# Reading the interface between a minibinder and 3-hydroxyanthranilate 3,4-dioxygenase

The target is 3-hydroxyanthranilate 3,4-dioxygenase, an iron-dependent enzyme of tryptophan breakdown. The site spans proline-rich loops, a stretch of strand surface and neighbouring helices, and the binder is a helical protein of 90 residues.

Target sequence: MTLPQPINFPKWIEENQHLLKPPVGNKTLVVGDDYIVQVVGGPNARTDYHVDPYEEWFYQLEGTMHVNVIDDDGAPRRVEIRAGETWLLPRDVPHSPQRPEAGSIGLVVERIREEGLLEKFQWYCPNCAALVHETELQVRDIVRDLPPVFNAFYADEQARTCPKCGTVHPGKAAPPETGTRPGTTERPGRP

Starting binder: MDSNLPLLYADEEEIEEFLDEFAERFEEEYGRPLTDDQFDQLRDYVYGVAEELDSGQYIDTDVLFYYLGQEFANGNSLSDYLNFSSDDNR

Structure prediction before any mutation:
């Protein structure tokens, strides 16, 4: 059996920096038998919360990120992770990582899913924090499995309407600005 | 419009269709066509990314249009999105 060689991480970052920013945003560093290590840049934002039946481990190499979470009482909280910090996300905590800073670089370690494992994705009301929508599925292939489910929610105004306060959830996150704005031209396709 | 087309799994025909759709969308949104040079940069970027990403990674075509459309609308090159030093030094 041939052992994998160590990766020179600073060199790898230098070679892949063009993928660690919009519109790509991330690249996989390691695929093991049990774990995946992803390197994630910024800026990026998302409105979905993931409920992962496995733990996730975060490390920020450069810049600050935060993770929006929903605590046991259903209250939204924010966990900030600064450069040099690590954080262990417990199982089943709804979480939504946010990476507002251009040039930020982080690592996320996730367990490879077993066949049949169900995961949840949730959206919460931006006005009153009530759960607006939840879906549960087995994710075998992120590219094939998530877009149809997410896009069905984004297209359904009734599903996006908060059951508690009536606020219509905006749906898909607007892509973060990177510091240069076009003139007054409006953007297509914003949820 | 097919905002969910995963570029990594598309064959050359699908990529070329996306490039044309991007150009049409750009003209509709910004009121002018892409220049030939801008279209060439777009093509180089899309094919380059398709070769560099591992299977299971995804590019949202709306996100792609949002960022690259802004660069083209502002008259900027895609140099910050391409690894030009790798091309020269490799």
């Amino acid at each position: 059996m041939t052992l994998p060689q160590p990766i020179n991480f600073p060199k790898w970052i230098e070679e892949n920096q063009h993928l660690l920013k919009p519109p790509v945003g991330n690249k996989t560093l390691v695929v093991g038998d049990d774990y995946i290590v992803q390197v994630v840049g910024g800026p990026n934002a998302r409105t979905d919360y993931h409920v992962d039946p496995y733990e996730e481990w975060f490390y920020q190499l450069e810049g600050t990120m935060h993770v929006n979470v929903i605590d046991d009482d259903g209250a939204p909280r924010r966990v900030e992770i600064r450069a040099g910090e690590t954080w262990l996300l417990p199982r089943d905590v709804p979480h939504s990582p946010q990476r507002p800073e251009a040039g930020s670089i982080g690592l996320v370690v996730e367990r490879i899913r077993e066949e049949g494992l169900l995961e949840k994705f949730q959206w919460y009301c931006p006005n009153c924090a009530a759960l607006v929508h939840e879906t549960e599925l087995q994710v075998r292939d992120i590219v094939r499995d998530l877009p149809p489910v997410f896009n069905a929610f984004y297209a359904d105004e009734q599903a996006r309407t908060c059951p508690k306060c009536g606020t219509v959830h905006p749906g898909k996150a607007a892509p973060p600005e990177t510091g240069t704005r076009p003139g007054t031209t409006e953007r297509p396709g914003r949820p | 419009m097919d905002s969910n087309l995963p570029l990594l799994y598309a064959d050359e025909e699908e990529i070329e269709e996306f490039l044309d759709e991007f150009a049409e969308r750009f003209e509709e949104e910004y009121g002018r066509p892409l220049t030939d040079d801008q279209f060439d940069q777009l093509r180089d970027y899309v094919y380059g990314v398709a070769e560099e990403l591992d299977s299971g990674q995804y590019i949202d075509t709306d996100v792609l249009f949002y960022y690259l459309g802004q660069e083209f609308a502002n008259g900027n090159s895609l140099s910050d999105y391409l690894n030009f030093s790798s091309d020269d030094n490799r």

Every structure and every change in binding below comes from computation, not measurement. Each step edits the incumbent, the best design so far, and is compared with it. Edited residues always belong to the binder.

## Helix 3 and the proline-rich loops

Step 1, Q70→W in helix 3, is predicted to be harmless but brings no gain. The glutamine lies against target R187, whereas the tryptophan meets R181 and P182, and the binder shifts. Trading one patch of the target's tail for another seems to matter little, and Q70 stays.

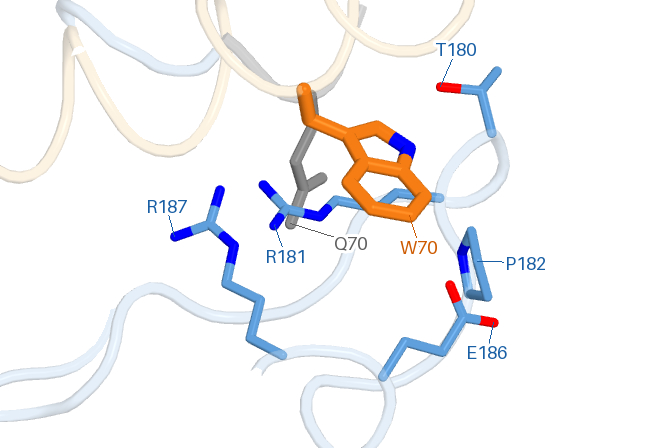
Q70→W near target R181, P182 and R187, with the old side chain gray, the new one orange and target residues blue. The close-ups each come from a single predicted structure, whose polar contacts are dashed; the text follows the consensus of the predictions, so the two can differ.

Step 2 pairs D60→T, in the loop before helix 3, with Y67→N within it, and ranks far worse. In the incumbent, D60 forms a salt bridge with target K172, while Y67 covers target P22, P23, P175, P176 and T178 and hydrogen-bonds to the P176 backbone. The variant cannot be placed reliably and is dropped. Aromatic rings stack well on prolines, so losing the tyrosine is a plausible cause, though neither edit is isolated.

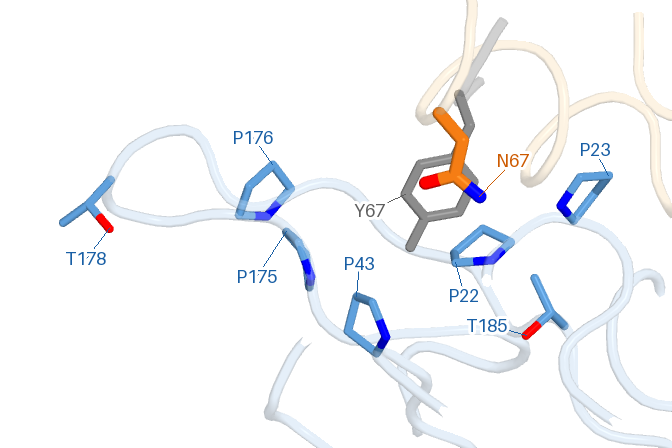
Y67→N among target P22, P23, P175, P176 and T178.

With Y9→F in the N-terminal loop and L64→I in helix 3, step 3 ranks level with the incumbent, which stays. The pose shifts, and F9 lacks the tyrosine's steady contact with target V143. Isoleucine touches target P23 as leucine does, suggesting that either aliphatic shape suits that ring.

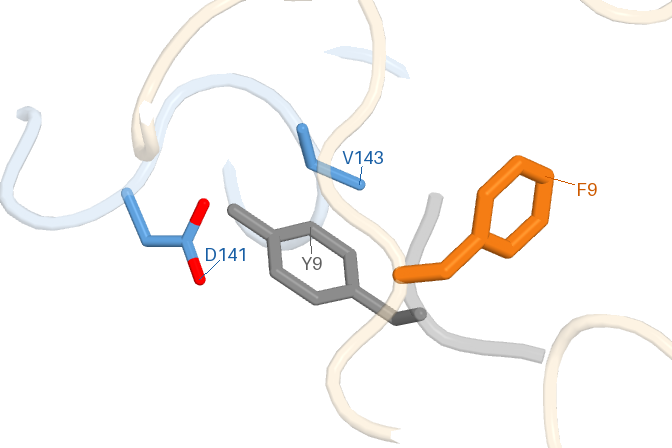
Y9→F beside target D141 and V143.

## The central loop and its surroundings

Step 4 makes G56→Y in the binder's central loop, between helices 2 and 3, and outperforms the incumbent in silico. Glycine only grazes target I142 and V143, while tyrosine reaches V31 and I36 on the target's strands. The binder shifts and gives up some packing against target H18 and V24, but covering nonpolar strand surface probably outweighs this. Y56 is carried forward.

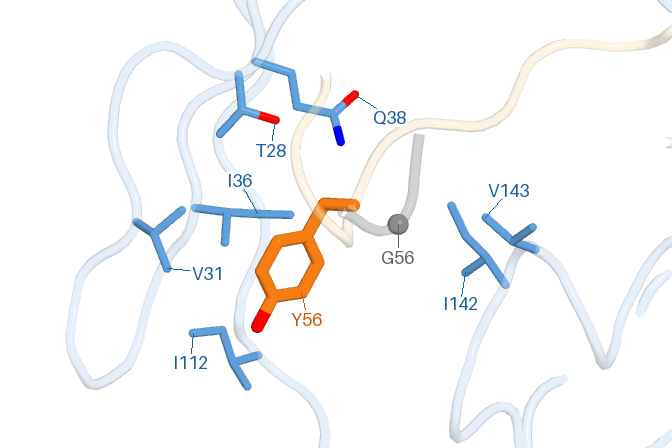
G56→Y with target V31, I36, I142 and V143.

Step 5, Y66→N in helix 3, leaves the ranking essentially unchanged and is not kept. Asparagine still rests on target P175, so a ring appears unnecessary here. The binder's neighbouring Y67 loses its contact with P175 and its hydrogen bond to the target's P176 backbone at no evident cost.

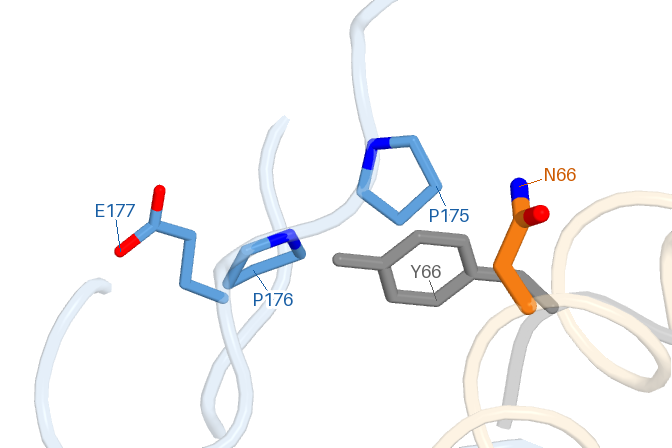
Y66→N beside target P175, P176 and E177.

In step 6, the central-loop pair Y56→L and Y58→M is predicted to be harmless. L56 keeps target I36 but loses V31, and M58 keeps target V143 but loses P147, in a shifted pose. Both remain hydrophobic, which suggests that nonpolar bulk matters more than tyrosine itself. The incumbent stands.

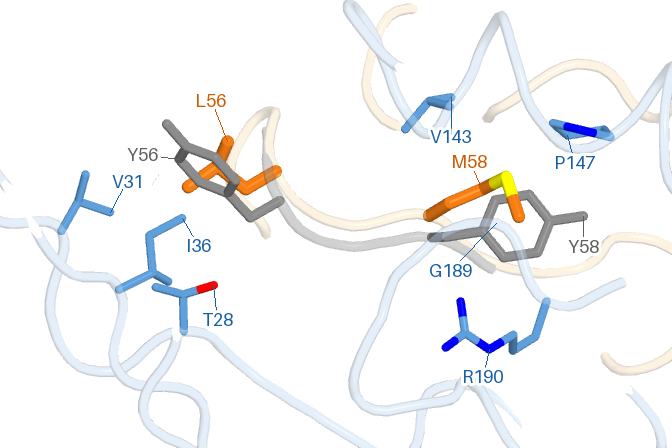
Y56→L and Y58→M with target V31, I36, V143 and P147.

## The terminal loops and the target's helices

N83→H, in the loop after helix 4, makes no appreciable difference to the ranking in step 7. Asparagine hardly reaches target H18 in this comparison, whereas histidine leans on it and forms a hydrogen bond. A new polar contact may only repay the cost of displacing water. N83 stays.

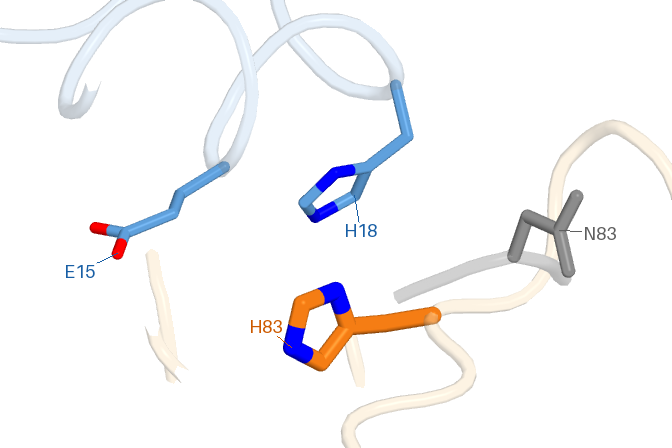
N83→H near target E15 and H18.

Step 8 combines N4→Y in the N-terminal loop with V49→L in helix 2, and is expected to enhance affinity. Asparagine touches only target P147. Tyrosine extends along that helix over P147, F150, N151 and Y154, hydrogen-bonding to Y154. L49 meets target V24, as valine does. The broader coverage by Y4 is the more visible explanation, but the gain belongs to the pair, and both edits enter the incumbent.

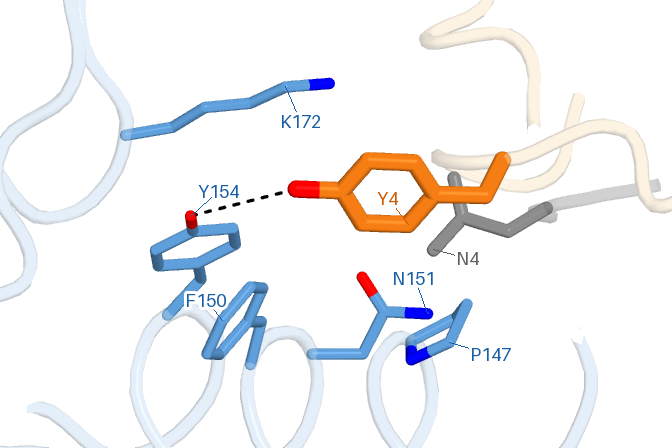
N4→Y with target P147, F150, N151 and Y154.

Step 9, Y58→F in the central loop with N83→G in the C-terminal loop, ranks higher. F58 retains target I142 and V143 while releasing P147. G83 gives up the contact with target H18 that asparagine makes in the current incumbent, and nearby binder Y81 gains hydrogen bonds to target K21 and the P22 backbone. Phenylalanine may suit the aliphatic patch better, or glycine may let the end of helix 4 settle. Both edits are carried forward.

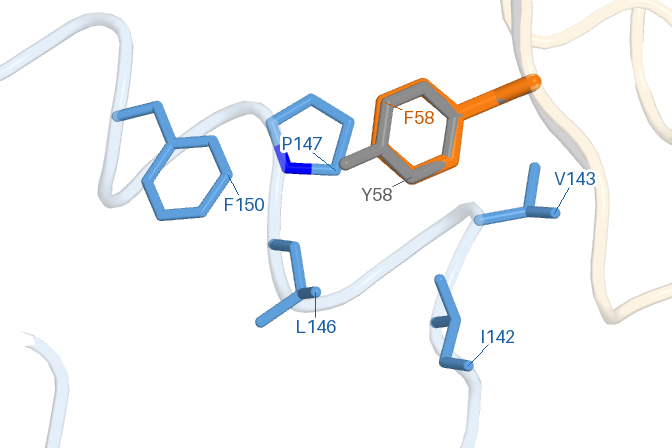
Y58→F near target I142, V143 and P147.

## Nonpolar contacts across the interface

Step 10 makes L64→M in helix 3 and ranks about the same. Either side chain rests against target P23. As with isoleucine earlier, the position seems tolerant of similarly sized nonpolar residues, and leucine remains.

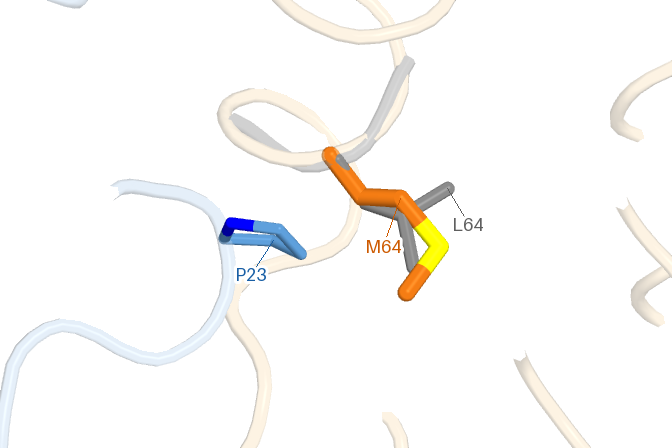
L64→M beside target P23.

Y4→N with V63→T, step 11, underperforms in silico and is set aside. Position 4 retreats from target F150, N151 and Y154 to P147 alone, and the pose shifts. In helix 3, threonine keeps valine's contact with target P23 but loses P175. The result agrees with a useful role for Y4, although a hydroxyl placed among prolines could also be costly.

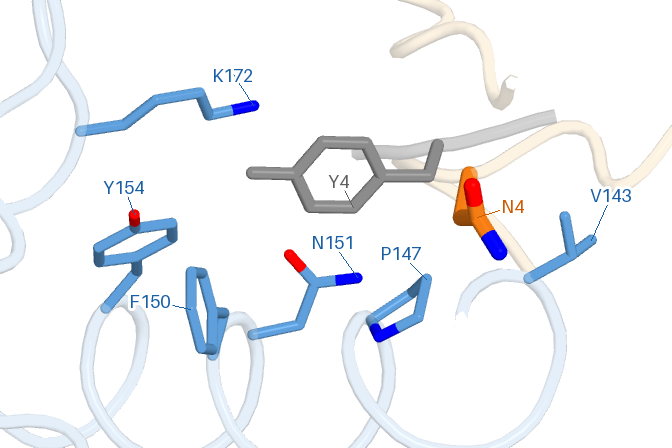
Y4→N with target P147, F150, N151 and Y154.

Step 12 joins F58→Y to Y81→F in helix 4 and is predicted to be harmful. Y58 regains target P147 alongside I142 and V143. F81 keeps its backbone hydrogen bond to target K21, but no longer lies against that residue or bonds to the P22 backbone. A hydroxyl may be unwelcome at 58, valuable at 81, or both. Neither edit is kept.

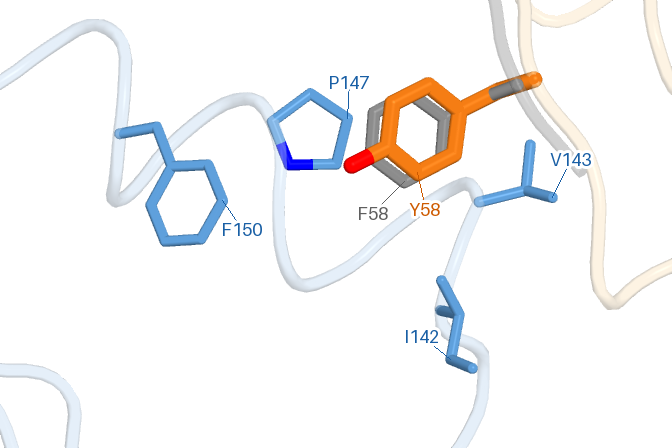
F58→Y near target I142, V143, P147 and F150.

Step 13, Y9→L with Y66→G, ranks lower, so the incumbent holds. By now Y9 lies across target D141, V143 and R144 and hydrogen-bonds to D141, whereas leucine retains only V143 and R144. G66 leaves target P175 and merely brushes T178. Since F9 is tolerated in step 3, the lost hydrogen bond is an uncertain explanation. Glycine may also loosen helix 3, and unlike asparagine it offers P175 no side chain.

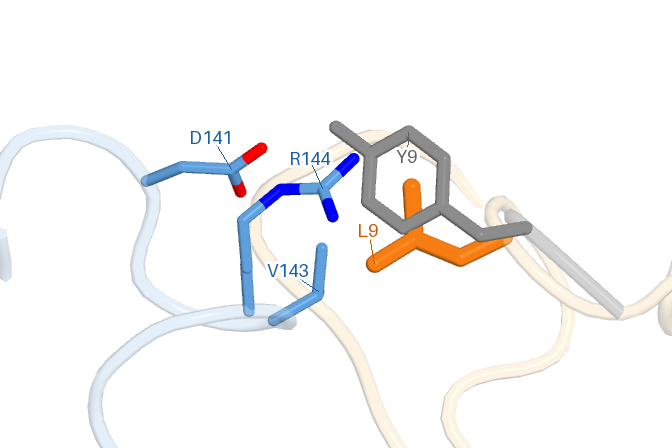
Y9→L beside target D141, V143 and R144.

In step 14, Y45→F in helix 2 and V63→W in helix 3 are together expected to reduce affinity. F45 loses the tyrosine's steady contact with target P23. W63 also leaves P23, spreading over target A45 and A173 through P176 and hydrogen-bonding to the A173 backbone as the pose shifts. The added surface apparently fails to compensate for disturbing the fit around P23, and the pair is dropped.

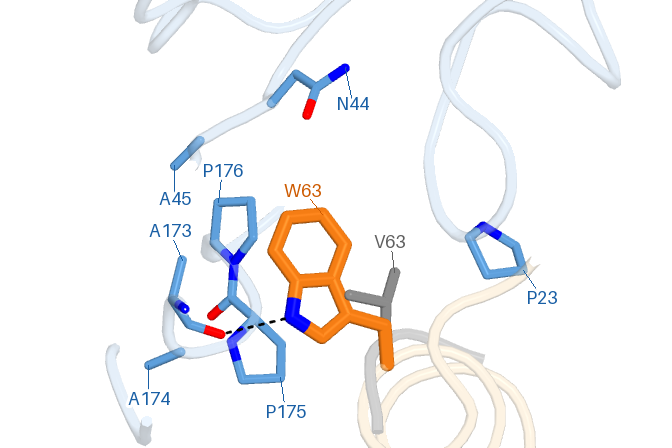
V63→W with target P23, A45, A173, A174, P175 and P176.

## Charged and polar contacts

Step 15 makes D62→P in helix 3 and R90→Q at the C-terminus, and underperforms by a wide margin in silico. Proline still touches target K172 but cannot form aspartate's salt bridge, and Q90 loses a marginal contact with target E14. The pose shifts, with binder Y4 leaving target N151 and Y154. Lost charge pairing or a backbone constrained by proline could be responsible, although R90→Q may contribute. The incumbent stays.

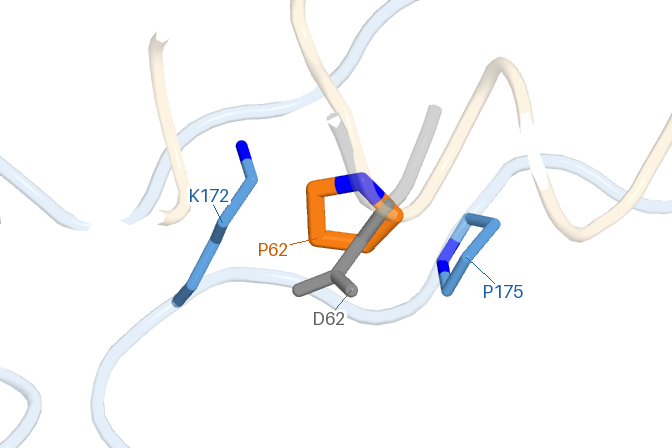
D62→P near target K172 and P175.

E52→S in helix 2 with Y56→E ranks worse in step 16 and is not adopted. Serine loses the glutamate's hydrogen bond to target H18 and its contact with H18 and L19. E56 preserves the backbone hydrogen bond to target N26 but exchanges I36 and I142 for Q38. Serine is probably too short, and a carboxylate is a poor match for a surface that accepts tyrosine or leucine. Either could explain the decline.

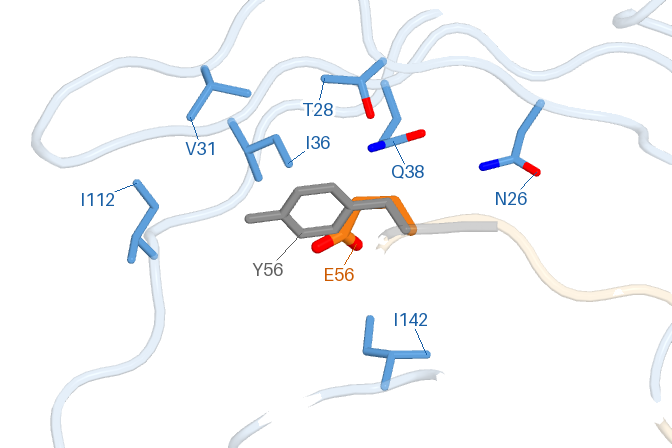
Y56→E with target N26, I36, Q38 and I142.

Step 17, Y45→R with D60→A, is predicted to be very harmful and is discarded. Arginine scarcely reaches target P23, where the tyrosine ring sits, and alanine forfeits the salt bridge to target K172. Binder L49 also loses target V24. Either edit could matter, one by putting charge beside a nonpolar loop and the other by removing a charge pair.

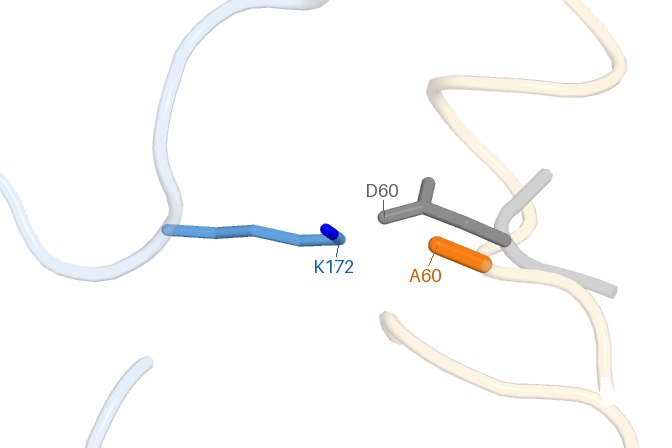
D60→A beside target K172.

Step 18 pairs D60→S with L68→I in helix 3 and ranks on a par with the incumbent, which is retained. Serine has no steady target contact, and either residue at 68 only skims target P23. The salt bridge from D60 to target K172 thus appears dispensable here. This points toward Y67→N and Y45→R in steps 2 and 17, although threonine and alanine need not behave like serine.

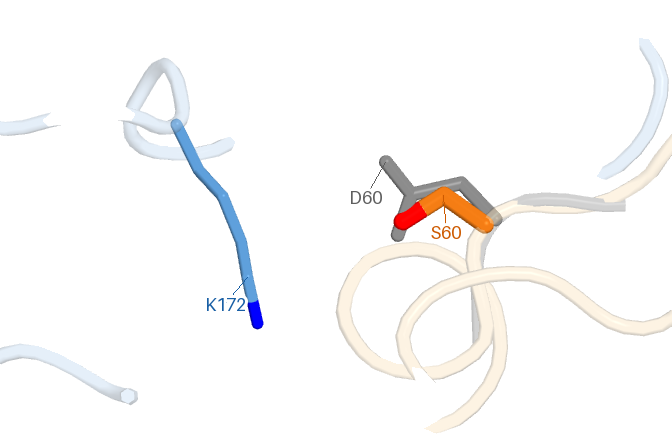
D60→S beside target K172.

## The interface as a whole

The best design is the incumbent from step 9. It carries N4→Y, V49→L, G56→Y, Y58→F and N83→G, ranks far better than the start, and has a confidently predicted interface.

Final binder: MDSYLPLLYADEEEIEEFLDEFAERFEEEYGRPLTDDQFDQLRDYVYGLAEELDSYQFIDTDVLFYYLGQEFANGNSLSDYLGFSSDDNR

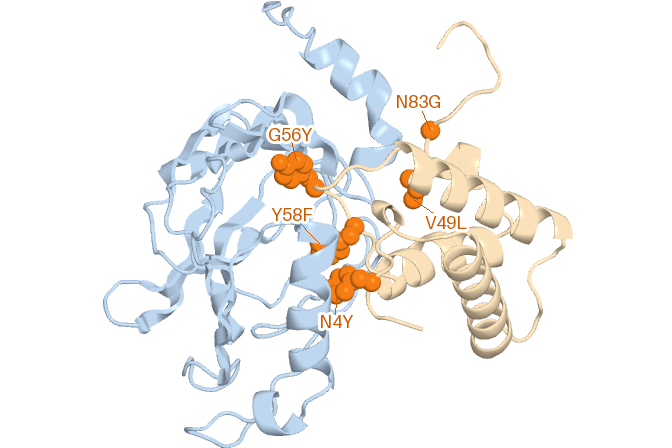
The final complex, with the target pale blue, the binder pale orange and side chains that differ from the start as orange spheres.

The predictions favor a binder that covers the target's nonpolar patches. The clearest case is a large hydrophobic residue at binder position 56, against target I36. Paired edits also support tyrosine at 4, along the target helix from P147 to Y154, and phenylalanine at 58, against target I142 and V143. L49 and G83 accompany these gains, with their own shares unresolved.

Around target P22, P23, V24 and P175, the favored arrangement has binder tyrosines at 45, 67 and 81, a compact nonpolar residue at 63 and a medium-sized one at 64. Among polar contacts, the predictions favor keeping binder E52 beside target H18 and binder D62 beside target K172. Much of this rests on paired edits. Serine at 60, asparagine at 66 and tryptophan at 70 are tolerated without benefit.

The changes to avoid, each seen only alongside another edit, are charge at binder positions 45 or 56, small polar residues at 4, 52 or 67, a polar or bulky residue at 63, and proline at 62 or glycine at 66 in helix 3. Extra contacts alone do not earn a higher rank, so a larger side chain is most promising where it covers nonpolar surface and leaves the fit around the target's prolines intact.